# Antibody Fv variants against bacterial 50S ribosomal protein L30

Target, bacterial 50S ribosomal protein L30: MLRIKLVKSPIGQNPKNRATTQALGLRKISQVIEKEDTPSVRGMVHAIHHMLQVWDGETLIHDGTKVRKKATRKGRKPSEKRGADK

Starting Fv, numbered sequentially along each chain: VH: QVQLLESGAVLARPGTSVKISCKASGFTFTNSSFHWVKQRPGQGLEWIGGNDRRNGKIMYDPKFQGRVTITADTSTSTVFMELSSLRSEDTAVYYCARYNFFLLDYWGQGTLVTVSS VL: DIQMTQSPSSLSASVGDRVTITCKASQDISGSLSWYQQKPEKAPKSLIYYADLLEDGVPSRFSGSGSGTDYTLTISSLQPEDFATYYCLQDYSPPFTFGGGTKVEIK

A model of the two together, with the target as the first chain:
């Protein structure tokens, strides 16, 4: 059984992420649920992984609070830096 | 600190059996999944088997079915893999690894099994 | 059984290069793929789970991508400690299967 903890409020999330949170049965920060490891559960956990902590028994196996924010909306690598508009 | 400590290297004759141990520490042994991976000298990784977290049964790659037995002793937090009817192609390093629903997150140091005539 | 075709089998690169390694599954594995790094005479080390999620302590120069059947590991700027062999693993359906490995060598 996966133990899944909601660690980020769904209120600030886009409609798709809010729906996924609800489909998992998560409603409040710090709520913990247990789910079987199925393809559908895996997909939901992946979609909102930044909002979750996932536990295998006592072992934390995914910590959404440590997920780094992606690089800017530009998506460019440093080595492809263009002439700046600054 | 999670640790998987495997038993020492084995020199074996063809046709015999070997049993490798993997002692777990630093986490709750019950409800954990352990899988075994083979690596022949200079070659890639090969999954052998492990327990299925969905039903608790032991899964085996068909290539090893009938020659491999995976067992556990909860009282010693130890997983075992027994390989029978040894052949020269069984000469390899055998890893135990913990499976955590997403990947093999911790690995033992490997056990070298050498099968020689 | 799901076959994993990993390419290239080896490559030579210099420090600072961008390296791309691919794994192709014989059927849709829905992101159930992980990446491992192995140095000589060492156990493999996990890098990436569920196609694109970094393990704790893995440098941000490593990234994963892909869906369906096609998956990619990228090292954006190769470092000396990254010369190793890399493997993908599918855990969508037993038997779990590794790709054949990619050896990244110094040029």
């Amino acid at each position: 059984m996966l133990r899944i903890k909601l660690v980020k409020s769904p209120i600030g999330q886009n409609p798709k992420n809010r729906a996924t949170t609800q489909a998992l049965g998560l409603r409040k920060i710090s709520q913990v649920i247990e789910k079987e490891d199925t393809p559908s559960v895996r997909g939901m956990v992946h979609a909102i992984h930044h909002m979750l902590q996932v536990w295998d028994g006592e072992t934390l196996i995914h910590d959404g609070t440590k997920v780094r924010k992606k690089a800017t909306r530009k998506g460019r690598k440093p080595s492809e830096k263009r002439g700046a508009d600054k | 600190q999670v640790q998987l400590l495997e038993s020492g290297a084995v020199l074996a004759r063809p046709g015999t059996s070997v049993k490798i141990s993997c002692k777990a520490s630093g986490f709750t042994f019950t409800n954990s999944s352990f899988h075994w991976v083979k690596q022949r000298p200079g070659q890639g990784l090969e999954w052998i088997g492990g327990n299925d977290r969905r039903n608790g049964k032991i899964m085996y790659d068909p290539k090893f079915q009938g020659r491999v037995t995976i067992t556990a002793d909860t009282s010693t937090s130890t997983v075992f893999m027994e390989l029978s009817s040894l052949r020269s192609e069984d000469t390899a390093v055998y890893y135990c690894a913990r499976y955590n629903f997403f990947l093999l997150d911790y690995w033992g140091q490997g056990t070298l099994v050498t099968v020689s005539s | 059984d799901i076959q994993m075709t990993q390419s290239p089998s080896s490559l030579s690169a210099s420090v600072g290069d961008r390296v791309t390694i691919t794994c192709k599954a014989s059927q849709d594995i829905s992101g159930s793929l992980s990446w491992y790094q192995q140095k000589p005479e060492k156990a493999p080390k996990s890098l990436i789970y569920y196609a694109d999620l970094l393990e704790d302590g893995v440098p941000s120069r490593f990234s994963g991508s892909g869906s369906g059947t096609d998956y990619t590991l990228t090292i954006s700027s190769l470092q000396p400690e990254d010369f190793a062999t890399y493997y993908c693993l599918q855990d969508y359906s037993p038997p779990f299967t590794f790709g054949g490995g990619t050896k990244v060598e110094i040029k």

All structures were computed, and all outcomes are predictions drawn from those models rather than measurements.

Mutant 1. Heavy-chain R54Y + light-chain D56E changed a CDR-H2 arginine lying near the like-charged target R42 and a CDR-L2 aspartate salt-bridged to target K66. The mutant was inferior to the starting design by the score. It could not be placed reliably, so the cause was unclear.

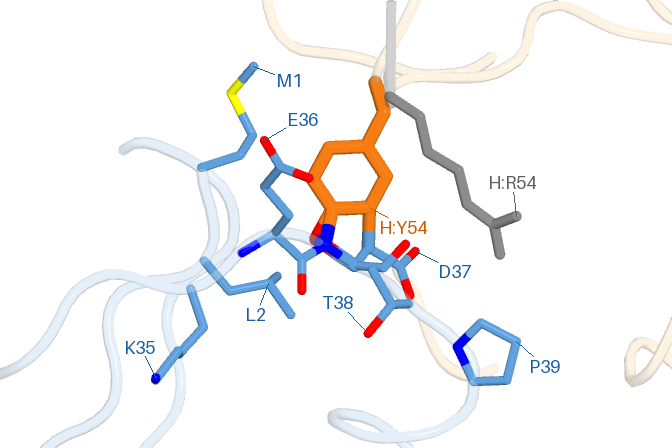
Heavy-chain R54Y near target E36, D37 and T38, with the old side chain gray, the new one orange and target residues blue. Each close-up shows one of several predicted models, with close polar atoms joined by dashes; the description keeps to bonds found in a majority of the models.

Mutant 2. Heavy-chain R54H + light-chain D91L replaced the same arginine and a CDR-L3 aspartate that paired with target R42. The predicted effect was negative, and the binding mode was uncertain. Leucine cannot form that salt bridge, which may have contributed.

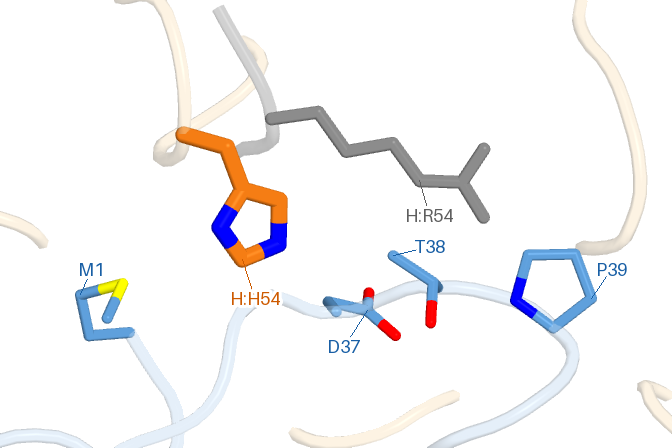
Heavy-chain R54H, overlaid on the earlier pose, near target D37, T38 and P39.

Mutant 3. Heavy-chain R53S shortened a CDR-H2 residue that formed a salt bridge with target D56. By the score, it was inferior. No dependable pose emerged, suggesting that the charge pair helped anchor the starting design.

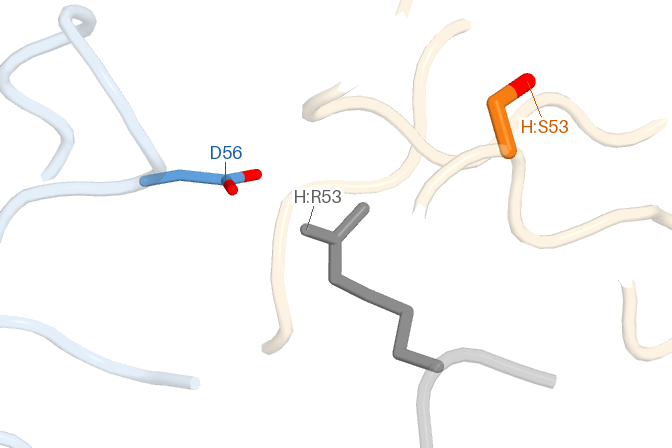
Heavy-chain R53S, overlaid on the earlier pose, beside target D56.

Mutant 4. Heavy-chain R54K+F101P came with light-chain D52S. Besides the arginine near target R42, this altered a CDR-L2 hydrogen bond partner of target H46 and a CDR-H3 phenylalanine that touched target M1, L2, D37, D56 and I61 and bonded to R42 through its backbone. The predicted effect was negative, leaving the starting design in place. The pose was unresolved, although proline's rigidity and missing amide hydrogen could have disturbed the loop.

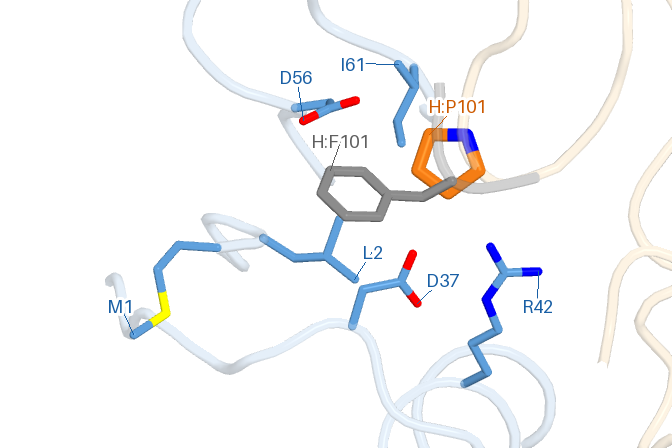
Heavy-chain F101P among target L2, D37, R42 and I61.

Mutant 5. In CDR-H3, heavy-chain F102N+D105Y replaced a ring resting on target V54 and I61 and an aspartate with no stable contact. This mutant was superior by the score and became the best design so far. In a shifted pose, N102 only grazed target R42, while Y105 lay against target D56 and I61 and hydrogen-bonded to D56. Heavy-chain R98 and N100 also engaged that aspartate. Removing a negative charge from this neighborhood probably helped, though neither substitution was tested alone.

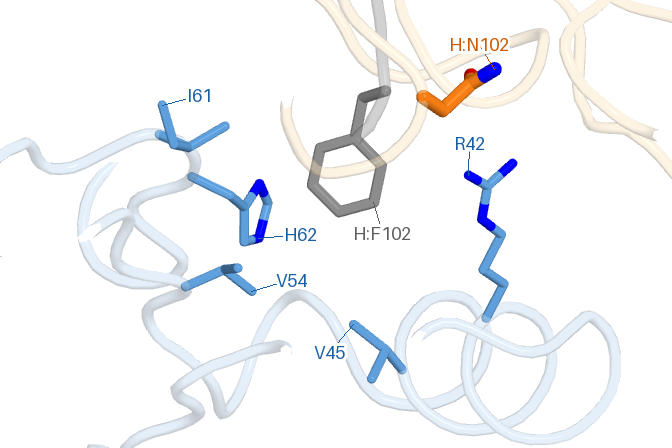
Heavy-chain F102N near target R42, V54 and I61.

Mutant 6. Heavy-chain N100V+N102W changed two CDR-H3 asparagines, the first bonded to target D56 and the second scarcely reaching target R42. The predicted effect was positive, and both were kept. The Fv moved again, with V100 contacting target D56, T59 and I61. W102 hydrogen-bonded to target D37 and covered R42, V45, V54 and I61. Burying more of this largely nonpolar patch plausibly outweighed the lost bond at position 100.

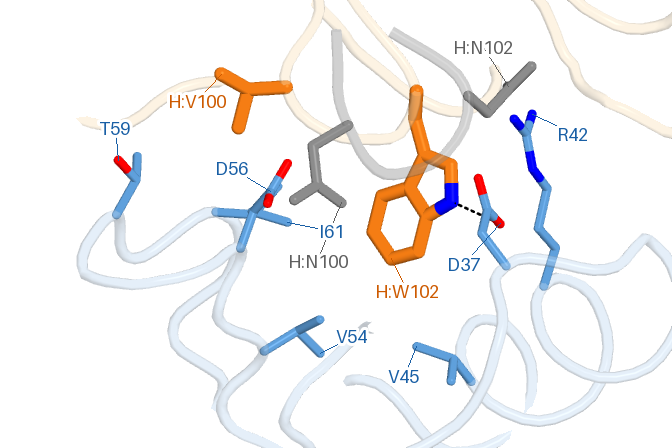
Heavy-chain N100V+N102W with target D37, R42, V45, D56 and I61.

Mutant 7. Heavy-chain G26Y+F101L was combined with light-chain D56M. G26, in CDR-H1, had no lasting contact, F101 spanned target M1, L2, D37, D56 and I61, and light-chain D56 paired with target K66. The result was far superior by the score and became the best design so far. Y26 made no stable contact either, M56 touched target D63, and L101 settled on target V54 and I61 with backbone bonds to D37 and R42. In the new pose, heavy-chain R54 bonded to the target D37 backbone, and R98 took over from R53 as the salt-bridge partner of target D56. Leucine may have let the loop seat better, but the three contributions could not be separated.

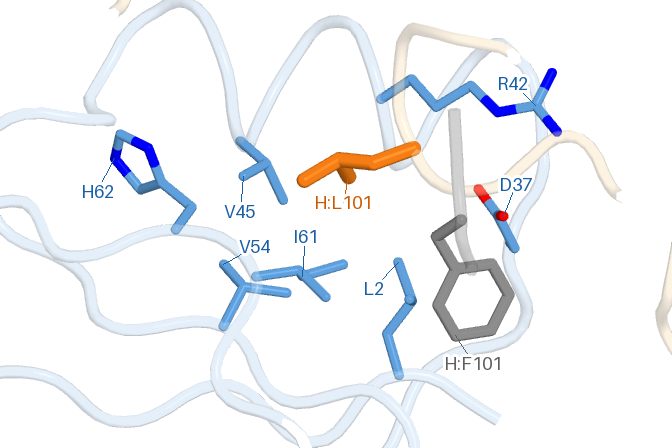
Heavy-chain F101L among target D37, R42, V54 and I61.

Mutant 8. Heavy-chain Y106R replaced a CDR-H3 tyrosine that lay against target D56 and hydrogen-bonded to it. The predicted effect was negative. R106 merely brushed target T59, and the pose shifted, costing heavy-chain R54 and L101 a hydrogen bond each. Fit apparently mattered more here than a complementary charge.

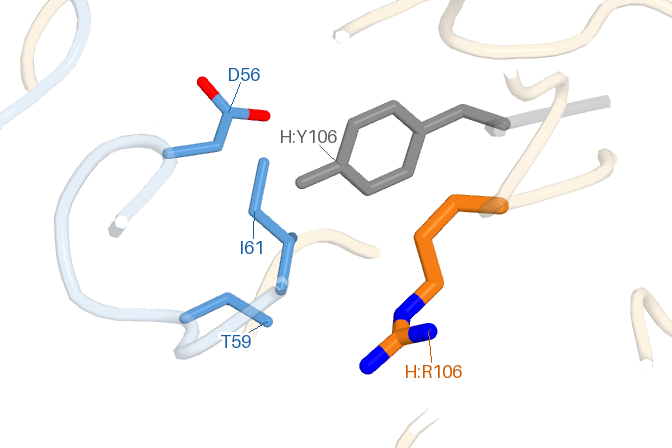
Heavy-chain Y106R near target D56, T59 and I61.

Mutant 9. Heavy-chain R54K + light-chain Y49R changed the arginine touching target D37 and T38 and a framework tyrosine bonded to target H62. The score placed it far below the best design so far. K54 kept only the T38 contact, R49 bonded to the target I61 backbone instead, and heavy-chain L101 and W102 lost their bonds to target R42. Lysine may have been unable to reproduce arginine's bonding geometry, though either substitution could have been responsible.

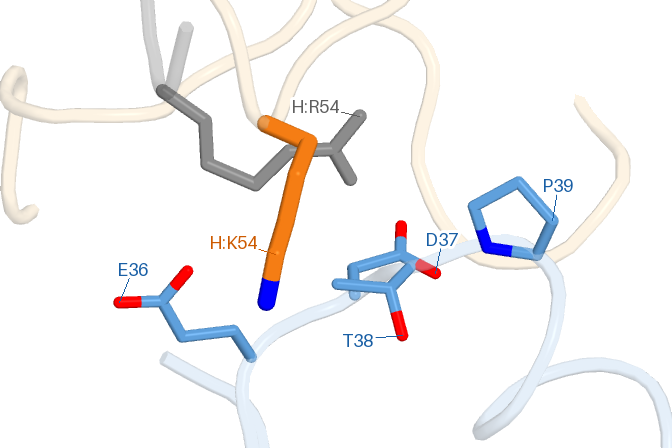
Heavy-chain R54K beside target D37 and T38.

Mutant 10. Heavy-chain Y106F + light-chain Y50F removed the hydroxyls from the tyrosine bonded to target D56 and a CDR-L2 tyrosine resting on target H46. The predicted effect was strongly negative. F50 still touched H46, but F106 moved to target T59 as the pose changed. As in mutant 8, losing the D56 bond was a likely cause.

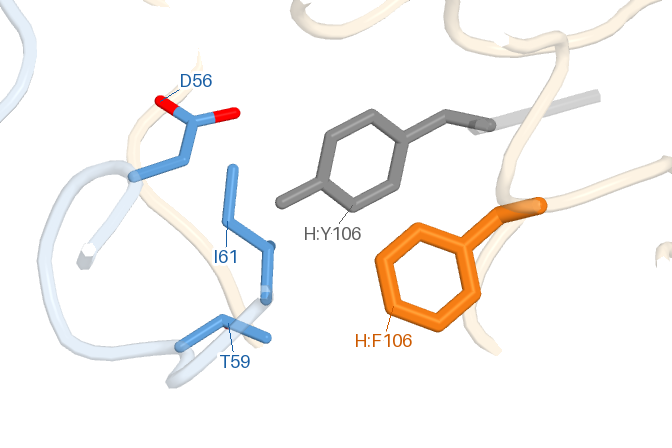
Heavy-chain Y106F near target D56 and T59.

Mutant 11. Heavy-chain L101I, at the leucine on target V54 and I61, accompanied light-chain Y49N+Y50F, at the tyrosines on target H62 and H46. This combination was far inferior by the score. I101 shifted to target L2, R42 and V45, keeping only the D37 backbone bond. N49 lost contact, while F50 stayed on H46. Branching closer to the backbone may have unseated position 101, with the missing H62 bond adding to the cost.

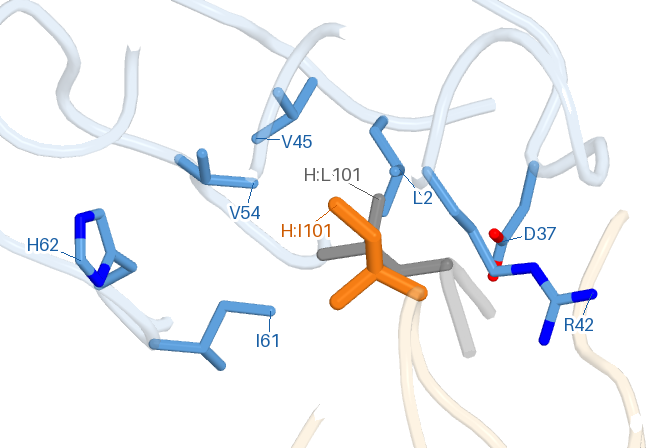
Heavy-chain L101I among target L2, R42, V45 and V54.

Mutant 12. Heavy-chain L101Q+Y105I+Y106Q replaced three CDR-H3 residues that together covered target V54, D56, T59 and I61. A large negative effect was predicted, with no trustworthy pose. Losing two rings and putting a polar group on a nonpolar patch may have removed too much packing.

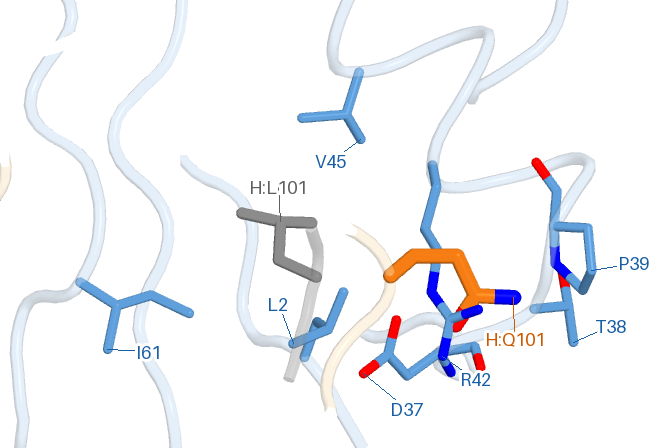
Heavy-chain L101Q, overlaid on the earlier pose, near target D37, R42 and I61.

Mutant 13. Heavy-chain R98H + light-chain L53H changed the CDR-H3 salt-bridge partner of target D56 and a CDR-L2 leucine touching target H49 and V67. It proved far inferior by the score. Its placement was uncertain, but a short, mostly neutral histidine would be a poor replacement in the salt bridge.

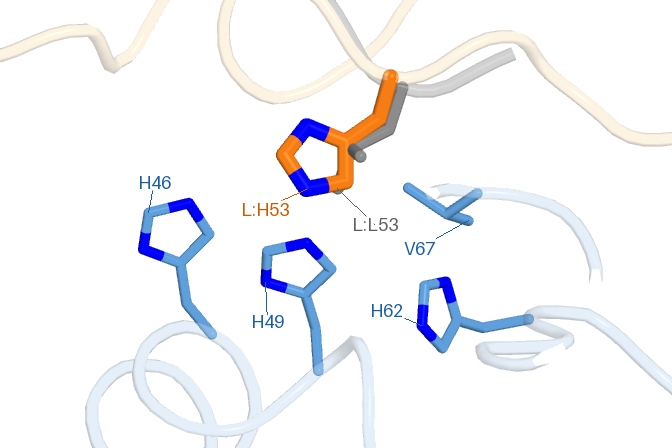
Light-chain L53H near target H49 and V67.

Mutant 14. Heavy-chain R98Q + light-chain Y49G+L53F altered the residues contacting target D56, H62 and the H49/V67 pair, respectively. The predicted effect was strongly negative. Q98 and G49 made no stable contacts, and F53 lay on target H46 and H49 in a shifted pose. The larger ring seemingly could not offset two lost polar anchors.

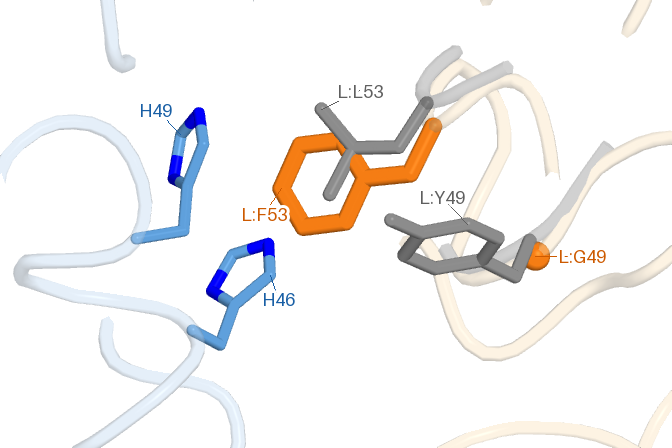
Light-chain L53F+Y49G near target H46 and H49, with the old binder overlaid on the new pose.

Mutant 15. Heavy-chain R54Y+L101V+Y105L changed residues that touched target D37/T38, V54/I61 and T59/I61, respectively. By the score, the mutant was far inferior. Y54 moved to target P39, V101 only skimmed R42 and I61, and L105 kept I61 alone. The smaller CDR-H3 side chains probably underfilled the interface, and heavy-chain W102 also lost its hold on target R42.

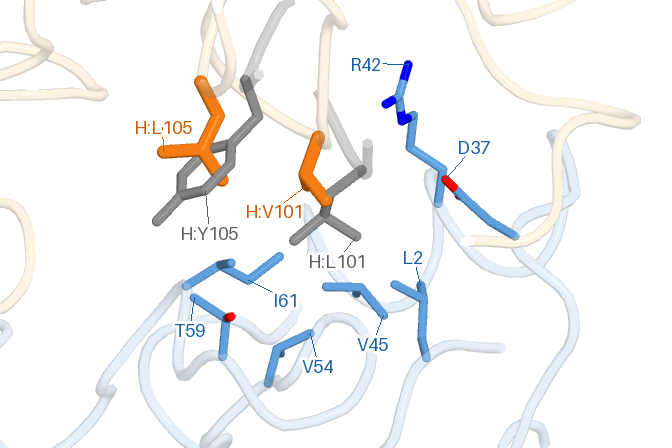
Heavy-chain L101V+Y105L near target R42, V54, T59 and I61.

Mutant 16. Heavy-chain Y99S + light-chain Y50E replaced a CDR-H3 ring against target R42 and the CDR-L2 ring on target H46. The predicted effect was large and negative. E50 kept H46 and formed a salt bridge with R42, but S99 hardly reached target D37. The new charge pair apparently did not repay the lost aromatic packing and the hydrogen bonds broken as the pose moved.

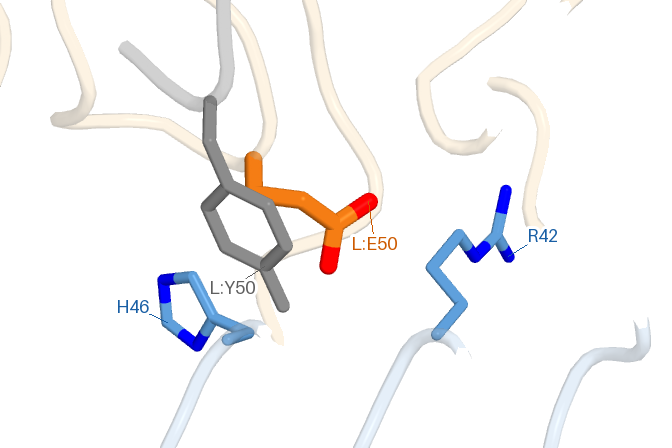
Light-chain Y50E with target R42 and H46.

Mutant 17. Heavy-chain Y105F + light-chain L53F changed the tyrosine on target T59 and I61 and the leucine on target H49 and V67. This pair was far inferior by the score. F105 retained only I61, while F53 added target H62. The pose shifted, and heavy-chain R54 and W102 lost their bonds to the target backbone. The local contacts alone did not explain so large a drop.

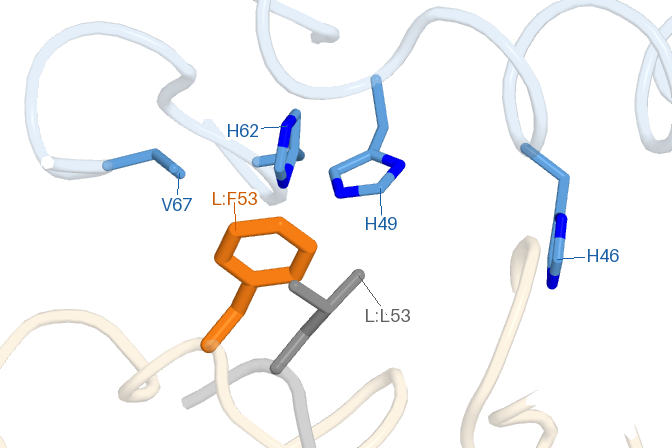
Light-chain L53F among target H49, H62 and V67.

Mutant 18. Heavy-chain N31K replaced a CDR-H1 asparagine touching target E36. The predicted effect was positive, and the substitution was kept. With some movement of the pose, K31 preserved that contact and added a salt bridge to E36, the likely source of the gain.

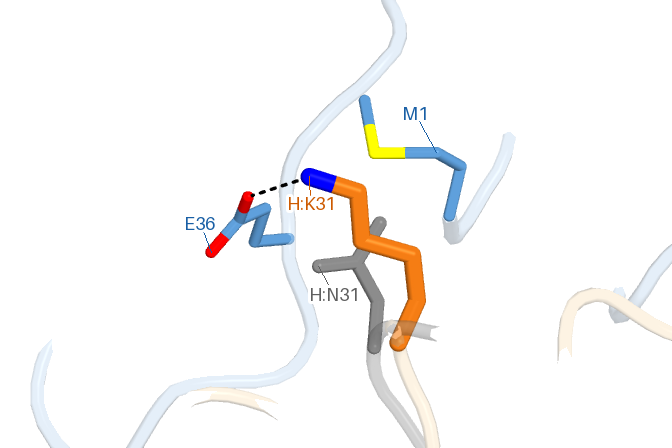
Heavy-chain N31K near target M1 and E36.

Mutant 18 was the best design overall, far superior to the start by the score and with a confidently modeled interface. It carried heavy-chain G26Y+N31K+N100V+F101L+F102W+D105Y and light-chain D56M.

Final Fv: VH: QVQLLESGAVLARPGTSVKISCKASYFTFTKSSFHWVKQRPGQGLEWIGGNDRRNGKIMYDPKFQGRVTITADTSTSTVFMELSSLRSEDTAVYYCARYVLWLLYYWGQGTLVTVSS VL: DIQMTQSPSSLSASVGDRVTITCKASQDISGSLSWYQQKPEKAPKSLIYYADLLEMGVPSRFSGSGSGTDYTLTISSLQPEDFATYYCLQDYSPPFTFGGGTKVEIK

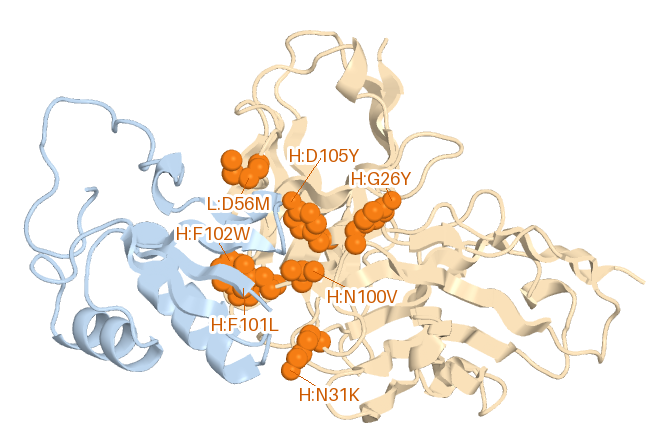
The final complex, with the target pale blue, the binder pale orange and side chains differing from the start as orange spheres.

The predictions favored a CDR-H3 that covered target R42, V45, V54 and I61 with nonpolar and aromatic side chains: heavy-chain Y99, L101, W102 and Y105. Target D56 was best met by heavy-chain R98 and the hydrogen-bonding Y106, with V100 alongside. The neighboring E36–T38 loop of the target suited lysine at heavy-chain 31 and arginine at 54. Light-chain Y49, Y50 and L53 met target H62, H46 and H49/V67, respectively, while M56 lay along target L60, I61 and D63.

The models disfavored designs that removed the partners of target D56 or H62, replaced heavy-chain L101 or R54, or traded interface tyrosines for smaller or charged residues. Even conservative swaps often came with a shifted pose and lost backbone bonds. Most were made in combination, so the clearest evidence for individual positions in the final design supported heavy-chain K31 and Y106.